Scientist: The surface this binder covers is a pair of strands and their neighbouring loops on CsgH, a curli-like amyloid fiber formation chaperone from Rhizobiaceae. The binder is a 73-residue minibinder.

The target sequence, possibly one domain of the protein, is MNGQTILGNSSDPRIKACGVRIGGQEMATLRPFIEGAADLNGSFALSIAKQSPGGSSTTSQKNRFSEGSLGDTQVVINRPGRVRITLVVTDDAGKTLCDLDQTIELSQPMTRI

The starting binder is MKYYEGKATLRFIDENGFPPENINNAILKVDPAEGKTEEEVYEEFKEDAKLVFSAQLARAISLTVSVKFIGED

This is the structural model for those sequences.
């Protein structure tokens, strides 16, 4: 069973879906993705700003992608917390393929009583 | 509470880019009652950063980590 998916926005017909998939039990794993035409190449920037009782953090990754895939990119962050997820995916011509800016709550991991 | 600023940067080799970075910056809130030294806060932050970067750590070119005390209230 998959975890949570946060959908981004795209006005480009080559993109069927884009966003960030969130999984993991103890730690949250955030995987950016695009789905659509296989001949897309470009770059992406993923940023996660987290607020929690233990403090705050910003985690980011920028990279290139090819063949319509952001690869096996993932970022790992602790649960729980309030996170702002920002993703921008751009093709080599400079056109925005995906834009995401959402704030969500990451639940506490399941705890043993 | 004691506050520290932690900064970690991983540069790594990736087939799609030259060379990409993972960045983790944090404001760490530490309870003084725990009695942690700055060195202990640094080591804990470094280990946490390695977890954050775990998907790319095997291809690391460099990992830079620092922690700085920034205040207490």
């Amino acid at each position: 069973m998959n975890g949570q998916t946060i959908l981004g926005n795209s006005s480009d017909p080559r993109i069927k879906a884009c966003g960030v998939r969130i999984g993991g039990q103890e730690m949250a794993t955030l995987r950016p993705f695009i789905e659509g035409a296989a001949d897309l190449n470009g770059s992406f920037a993923l940023s996660i700003a987290k607020q929690s009782p233990g403090g705050s953090s910003t985690t980011s990754q920028k990279n290139r992608f090819s063949e319509g895939s952001l690869g096996d990119t993932q970022v790992v962050i602790n649960r729980p917390g309030r996170v702002r997820i920002t993703l921008v995916v751009t093709d080599d011509a400079g056109k925005t393929l995906c834009d995401l800016d959402q704030t969500i709550e990451l639940s506490q991991p399941m705890t043993r009583i | 509470m004691k506050y520290y600023e932690g900064k970690a940067t991983l540069r790594f080799i990736d087939e799609n880019g030259f060379p990409p970075e993972n960045i983790n910056n944090a404001i760490l809130k530490v309870d003084p009652a725990e009695g942690k030294t700055e060195e202990e806060v640094y080591e804990e932050f470094k280990e946490d950063a390695k977890l954050v970067f775990s998907a790319q750590l095997a291809r690391a070119i460099s990992l830079t980590v620092s922690v700085k005390f920034i205040g207490e209230d």

How do they meet?

Colleague: The binder's second strand pairs with the target's backbone at G54, S56, T58 and S60. Binder V52, on the helix, rests on target T59, and binder A55, in a loop, on target Q74. All structures here are modeled, so every binding effect is a prediction rather than a measurement.

Scientist: Each mutant edits the binder and is compared with the baseline, the best design so far. What do N22→D, N24→Y and Q56→R do?

Colleague: The mutant comes out level in the prediction, so the baseline stays. D22 still lies against target Q61 but loses the hydrogen bond to it. Y24 trades a hydrogen bond to target T59 for packing on S57 and T59, which may compensate. R56, like the glutamine before it, only grazes the target.

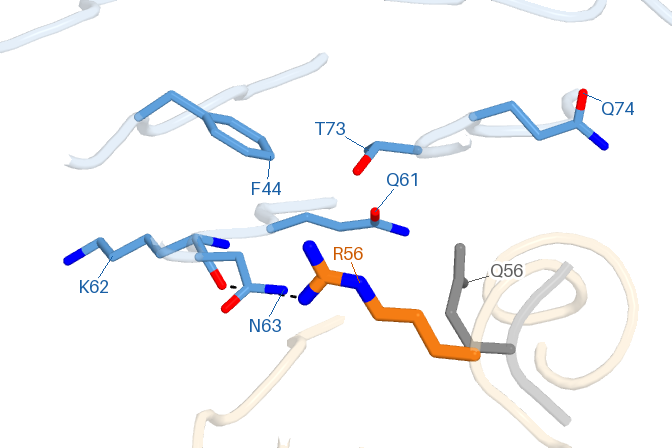
Binder edit Q56→R near target F44, Q61, K62, N63, T73 and Q74, with the old side chain gray, the new one orange and target residues blue. Throughout, dashed lines are the polar contacts of just the one model drawn; the discussion ignores those that don't recur across predictions.

Scientist: What about D14→E with E21→D?

Colleague: That falls far behind in the prediction, with no reliable placement of the binder. D14 hydrogen-bonds to target N63 in the baseline, while E21 hardly reaches the target. Both edits preserve charge and alter length, but without a trustworthy structure the cause is unclear.

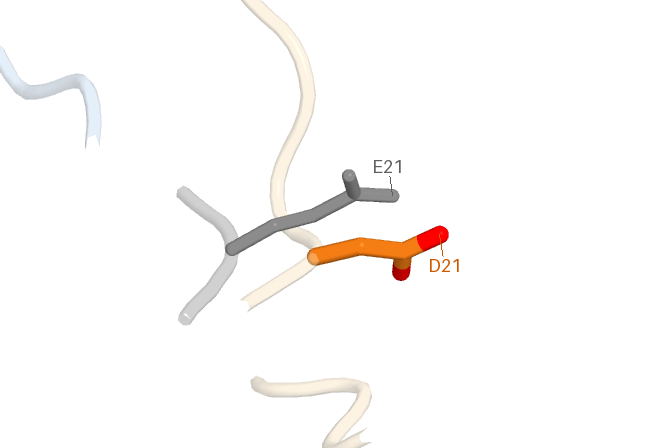
Binder edit E21→D, with no target residue close enough to draw.

Scientist: And E21→Q with V52→T?

Colleague: The prediction is about unchanged, and neither is kept. Q21 stays at the fringe. T52 retains valine's packing on target T59 and adds hydrogen bonding to the backbone of target V76, with no evident net benefit.

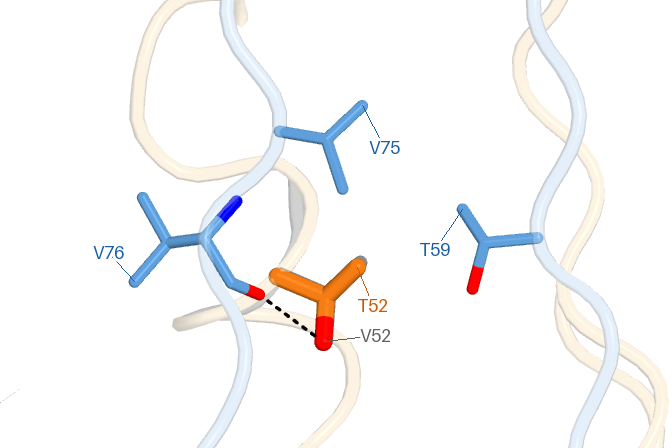
Binder edit V52→T beside target T59, V75 and V76.

Scientist: How does L51→M with V52→N fare?

Colleague: It comes out ahead in the prediction and becomes the baseline. M51 reaches target M27, whereas leucine only brushed V76. N52 packs on target T59 and bonds to V76's backbone, as threonine did, but also hydrogen-bonds to T59. An amide can both donate and accept hydrogen bonds, which may suit this spot, though either edit could be responsible.

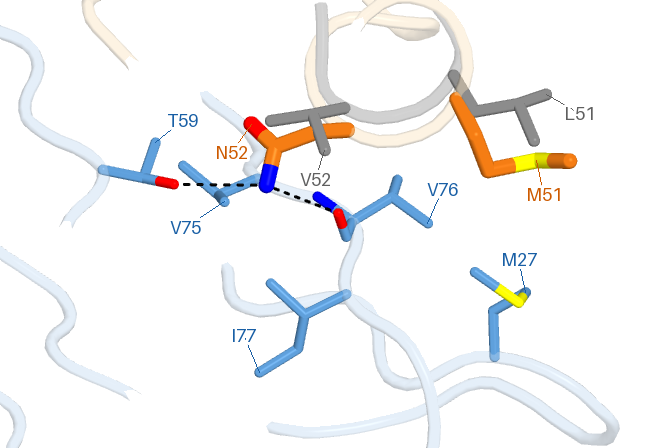
Binder edits V52→N and L51→M among target M27, T59, V75, V76 and I77.

Scientist: What happens with P20→R and I23→T?

Colleague: The prediction puts them far behind. R20 extends proline's contact with target N63 to R64, and T23 keeps the strand pairing with target S60 while adding a bond to its backbone. Elsewhere, binder D14 loses target N63, N16 loses R64, K29 stops packing on G54, and binder E15 approaches the like-charged target D72. Those shifts may outweigh the local gains.

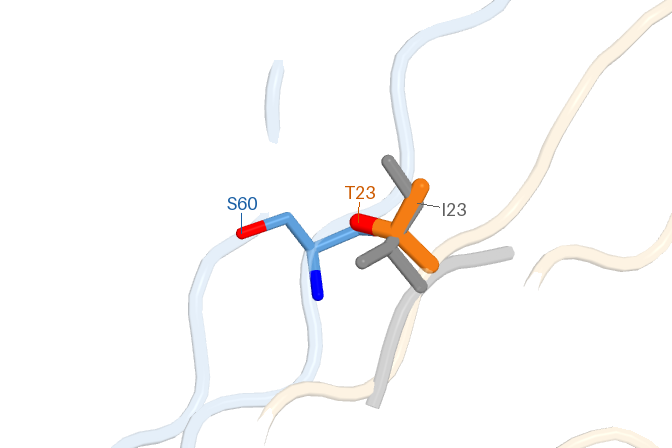
Binder edit I23→T beside target S60.

Scientist: Suppose we take N22→L and M51→I.

Colleague: This mutant moves ahead in the prediction, and both edits carry forward. Asparagine was packing only on target Q61, while L22 spans Q61 and T73, plausibly covering the nonpolar parts of those polar side chains. I51 has less contact with target M27 than methionine had. Binder N24 also gains a hydrogen bond to target S57, and binder Q56 settles against T73. The edits' separate shares are unknown.

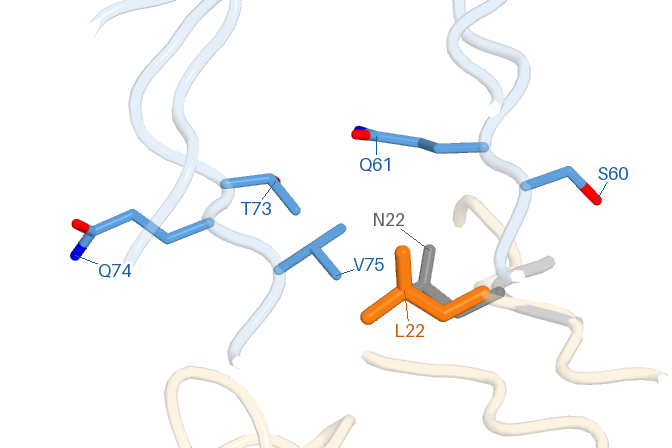
Binder edit N22→L among target S60, Q61, T73, Q74 and V75.

Scientist: Then N25→L with I51→G?

Colleague: Far behind in the prediction. L25 preserves the backbone pairing with target T58, but G51 gives up isoleucine's light contact with target M27 and N78. Binder N52 loses its packing on target T59 and a bond to V76, and L22 leaves T73. Glycine may loosen the helix, though the edits aren't separated.

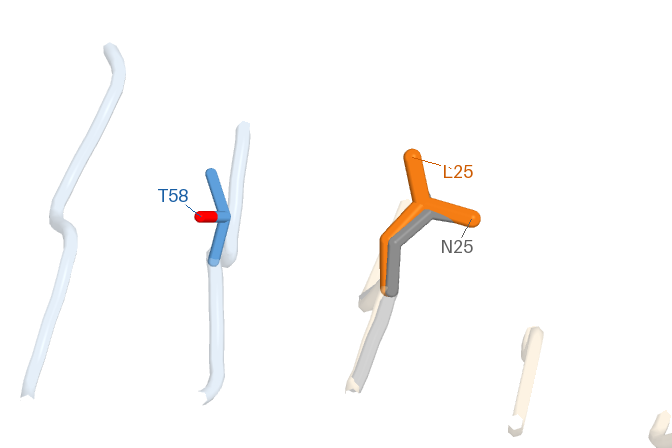
Binder edit N25→L beside target T58.

Scientist: What does P20→R do alone?

Colleague: It comes out ahead in the prediction and joins the baseline. Arginine packs on target N63 as proline did. Binder E15 now lies against target G71 and D72 and bonds to D72's backbone, while D14 loses its bond to N63. Replacing the rigid proline may let the nearby loop resettle. The earlier mutant containing R20 had a different companion edit and baseline, so context seems to matter.

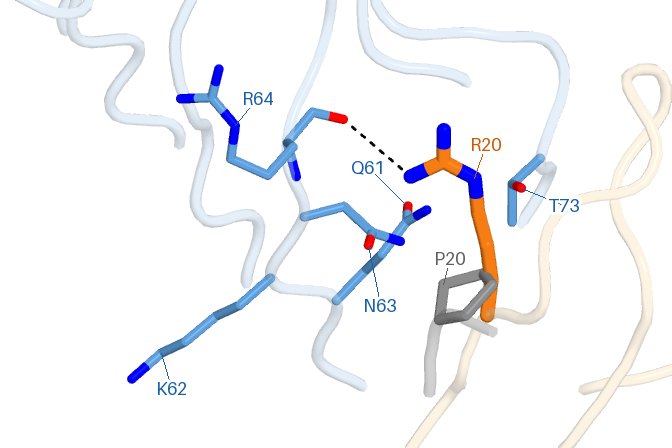
Binder edit P20→R near target Q61, K62, N63, R64 and T73.

Scientist: How about E15→L and I23→V?

Colleague: They draw level in the prediction and are left out. L15 still packs on target D72 and removes the like-charge pairing, but it gives up the backbone hydrogen bond and the contact with G71. Those effects may cancel. V23 pairs with target S60 just as isoleucine does.

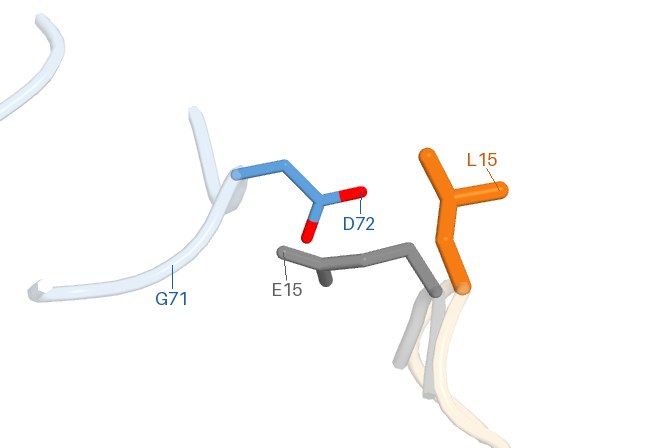
Binder edit E15→L beside target G71 and D72.

Scientist: And R20→L with I23→Y?

Colleague: That pair ends up behind in the prediction. L20 still touches target N63, Y23 still pairs with S60, and binder E21 gains a backbone bond to Q61. However, binder E15 loses target G71 and its bond to D72, undoing much of what arrived with arginine, which may explain the drop.

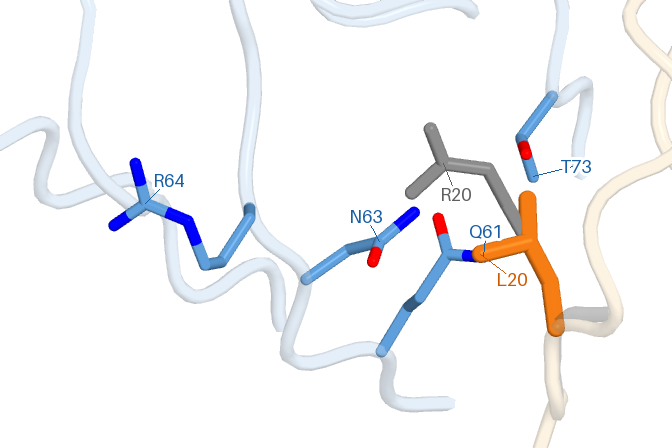
Binder edit R20→L near target Q61, N63, R64 and T73.

Scientist: What comes of K29→L and I51→V?

Colleague: The prediction shows a tie, so the baseline holds. L29 stops packing on target G54 but keeps the backbone bond, which needs no particular side chain. V51 skims target M27, V76 and N78 much as isoleucine does.

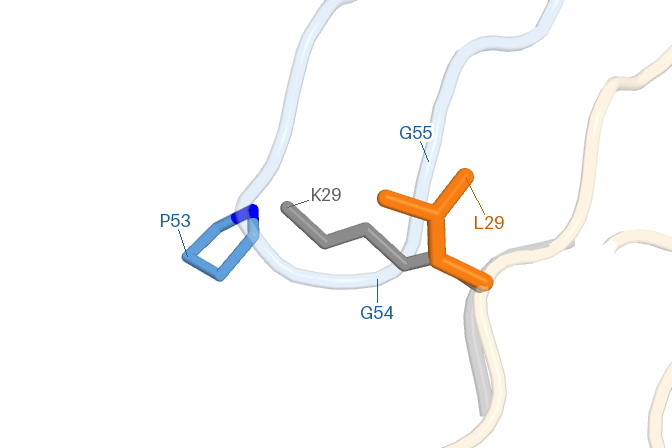
Binder edit K29→L beside target P53, G54 and G55.

Scientist: What about F12→T by itself?

Colleague: It lands far behind in the prediction. The phenylalanine, on the binder's first strand, packs on target T73, whereas threonine makes no lasting contact. Binder L22 also loses T73, and E15 stops packing on target G71 and D72. A new salt bridge from binder R59 to D72 doesn't make up for it. The large ring probably supports this whole patch.

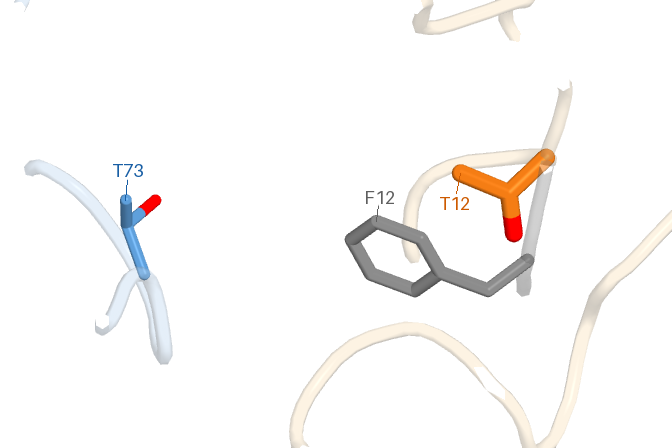
Binder edit F12→T near target T73.

Scientist: And R20→M, E21→K and Q56→E together?

Colleague: They come out far behind in the prediction, with the binder docked differently. Position 20 moves from target N63 to T59 and I77. Position 21, formerly at the fringe, pairs with target V76, and position 56 leaves T73 and Q74 to bond with T59. With the whole arrangement shifted, no single edit can be blamed.

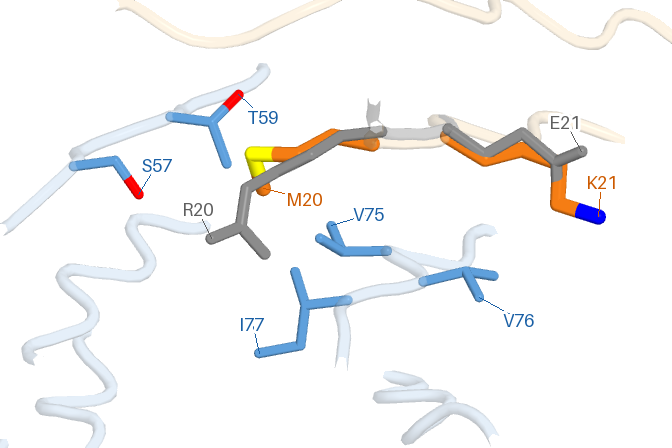
Binder edits R20→M and E21→K near target S57, T59, V75, V76 and I77, with the old binder laid onto the new pose.

Scientist: How do E15→K, I23→T and Q56→E fare?

Colleague: The prediction places this mutant ahead, making it the baseline. K15 forms a salt bridge with target D72, replacing repulsion with attraction. T23 keeps the pairing with target S60, and E56 keeps glutamine's packing on T73 and bond to Q74's backbone. Binder I51 now packs on target M27, while N52 and A55 stop packing on T59 and Q74, respectively. The charge reversal is a plausible cause, but it isn't isolated.

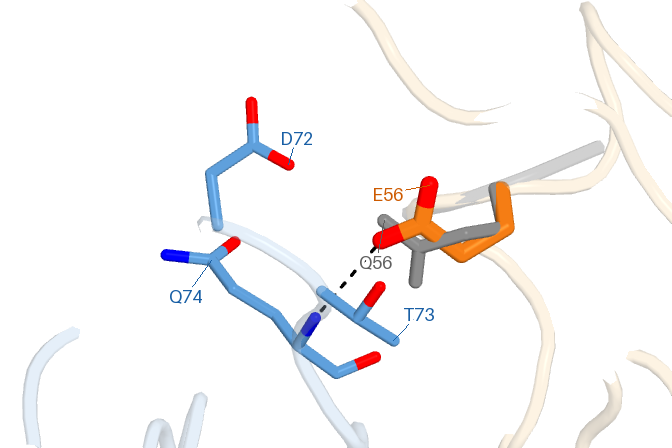
Binder edit Q56→E beside target D72, T73 and Q74.

Scientist: What do F53→I, A55→L and E56→D give?

Colleague: A mutant far behind in the prediction, without a dependable pose. In the baseline, F53 and A55 only brush the target, while E56 engages target T73 and Q74. Aspartate might be too short, leucine too bulky, or the lost ring important to the fold, but these are guesses.

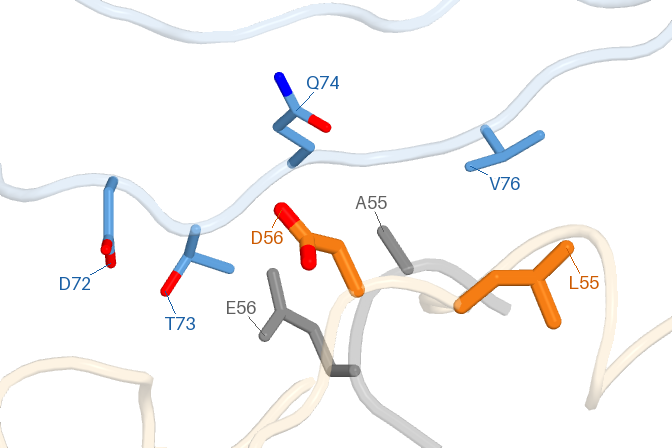
Binder edits E56→D and A55→L near target D72, T73, Q74 and V76, with the mutant laid onto the earlier design's pose.

Scientist: And E21→Y, N24→T and K29→L?

Colleague: They finish even with the baseline in the prediction and aren't adopted. Y21 remains peripheral. T24 keeps the hydrogen bond to target T59 but drops those to S57 and T58. L29 keeps its backbone bond to target G54 while losing the packing on G54 and G55. These side-chain contacts appear dispensable here.

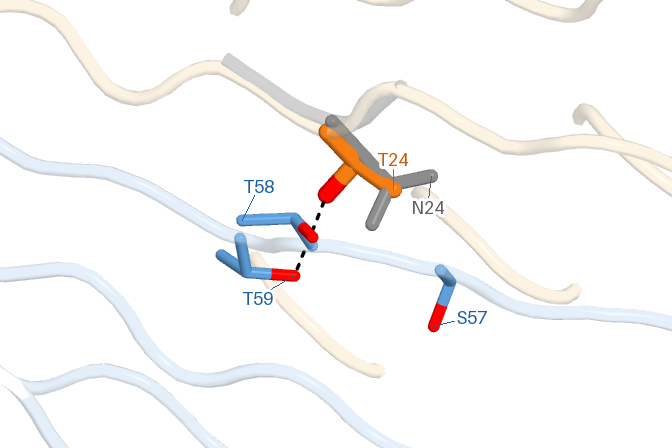
Binder edit N24→T beside target S57, T58 and T59.

Scientist: What does R20→A do alone?

Colleague: It drops behind in the prediction. Alanine still touches target N63 but lacks arginine's hydrogen bond to the backbone of R64. Binder K15 loses its salt bridge and I51 its packing, despite new contacts from binder N16 to target S69 and from F18 to R64 and F65. Arginine's reach and polar tip seem to help position this region.

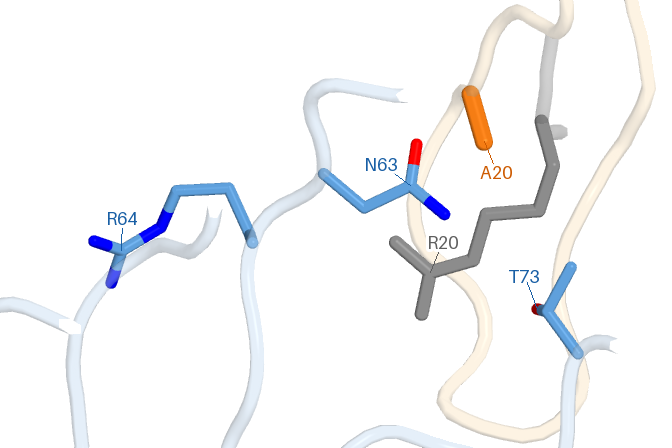
Binder edit R20→A near target N63, R64 and T73.

Scientist: What about A26→Q, I51→S and N52→F?

Colleague: The prediction leaves them far behind, with no credible docking. The baseline has A26 against target S57, I51 against M27, and N52 bonded to T59 and V76. Added bulk at 26 and 52 could crowd the interface, phenylalanine cannot replace the amide's hydrogen bonds, and serine offers little nonpolar surface. Which matters most is unresolved.

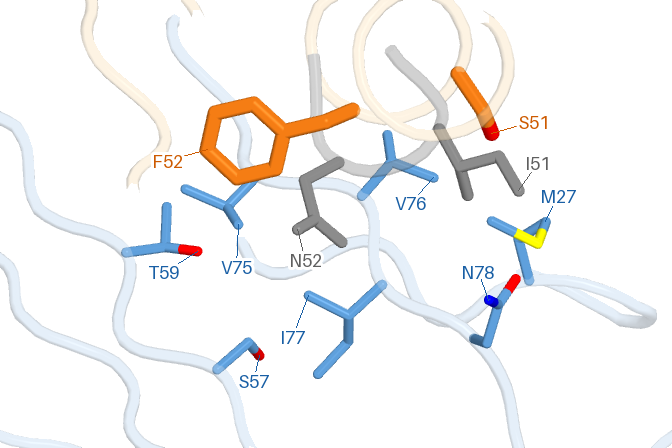
Binder edits N52→F and I51→S among target M27, S57, T59, V75, V76, I77 and N78.

Scientist: Which design is best overall?

Colleague: The one carrying E15→K, P20→R, N22→L, I23→T, L51→I, V52→N and Q56→E. It comes out far ahead of the start in the prediction, with a confidently modeled interface.

Its sequence is MKYYEGKATLRFIDKNGFPRELTNNAILKVDPAEGKTEEEVYEEFKEDAKINFSAELARAISLTVSVKFIGED

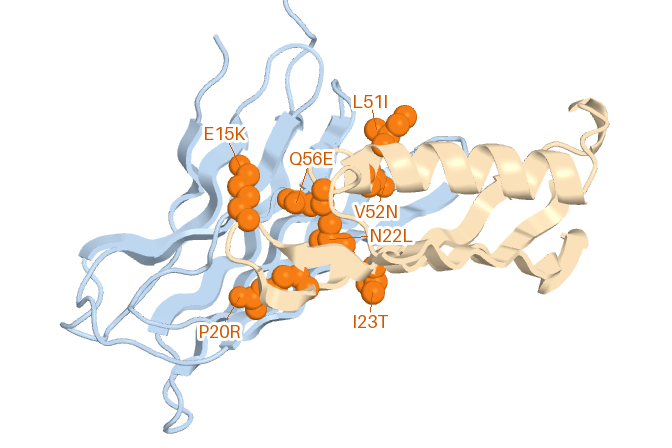
The whole final complex, with the target pale blue, the binder pale orange and side chains that differ from the start as orange spheres.

Scientist: So what does this target want from a binder?

Colleague: The predictions favor a strand whose backbone, at binder positions 23, 25, 27 and 29, pairs with target S60, T58, S56 and G54. Beside it, they favor a large ring at binder 12 against target T73 and arginine at binder 20 by target N63 and R64. Those two have the clearest support, from single edits.

Evidence from combined edits points to leucine at binder 22 over target Q61 and T73, lysine at 15 facing D72, a nonpolar side chain at 51 near M27, and asparagine at 52 bonding to T59 and V76. Glutamine or glutamate at binder 56 suits target T73 and Q74. Binder positions 24 and 29 tolerate some variety.

The predictions argue against shrinking binder F12 or R20. Less certainly, they disfavor glycine or serine at 51, bulk at 26, 52 or 55, and aspartate at 56, all seen only alongside other edits.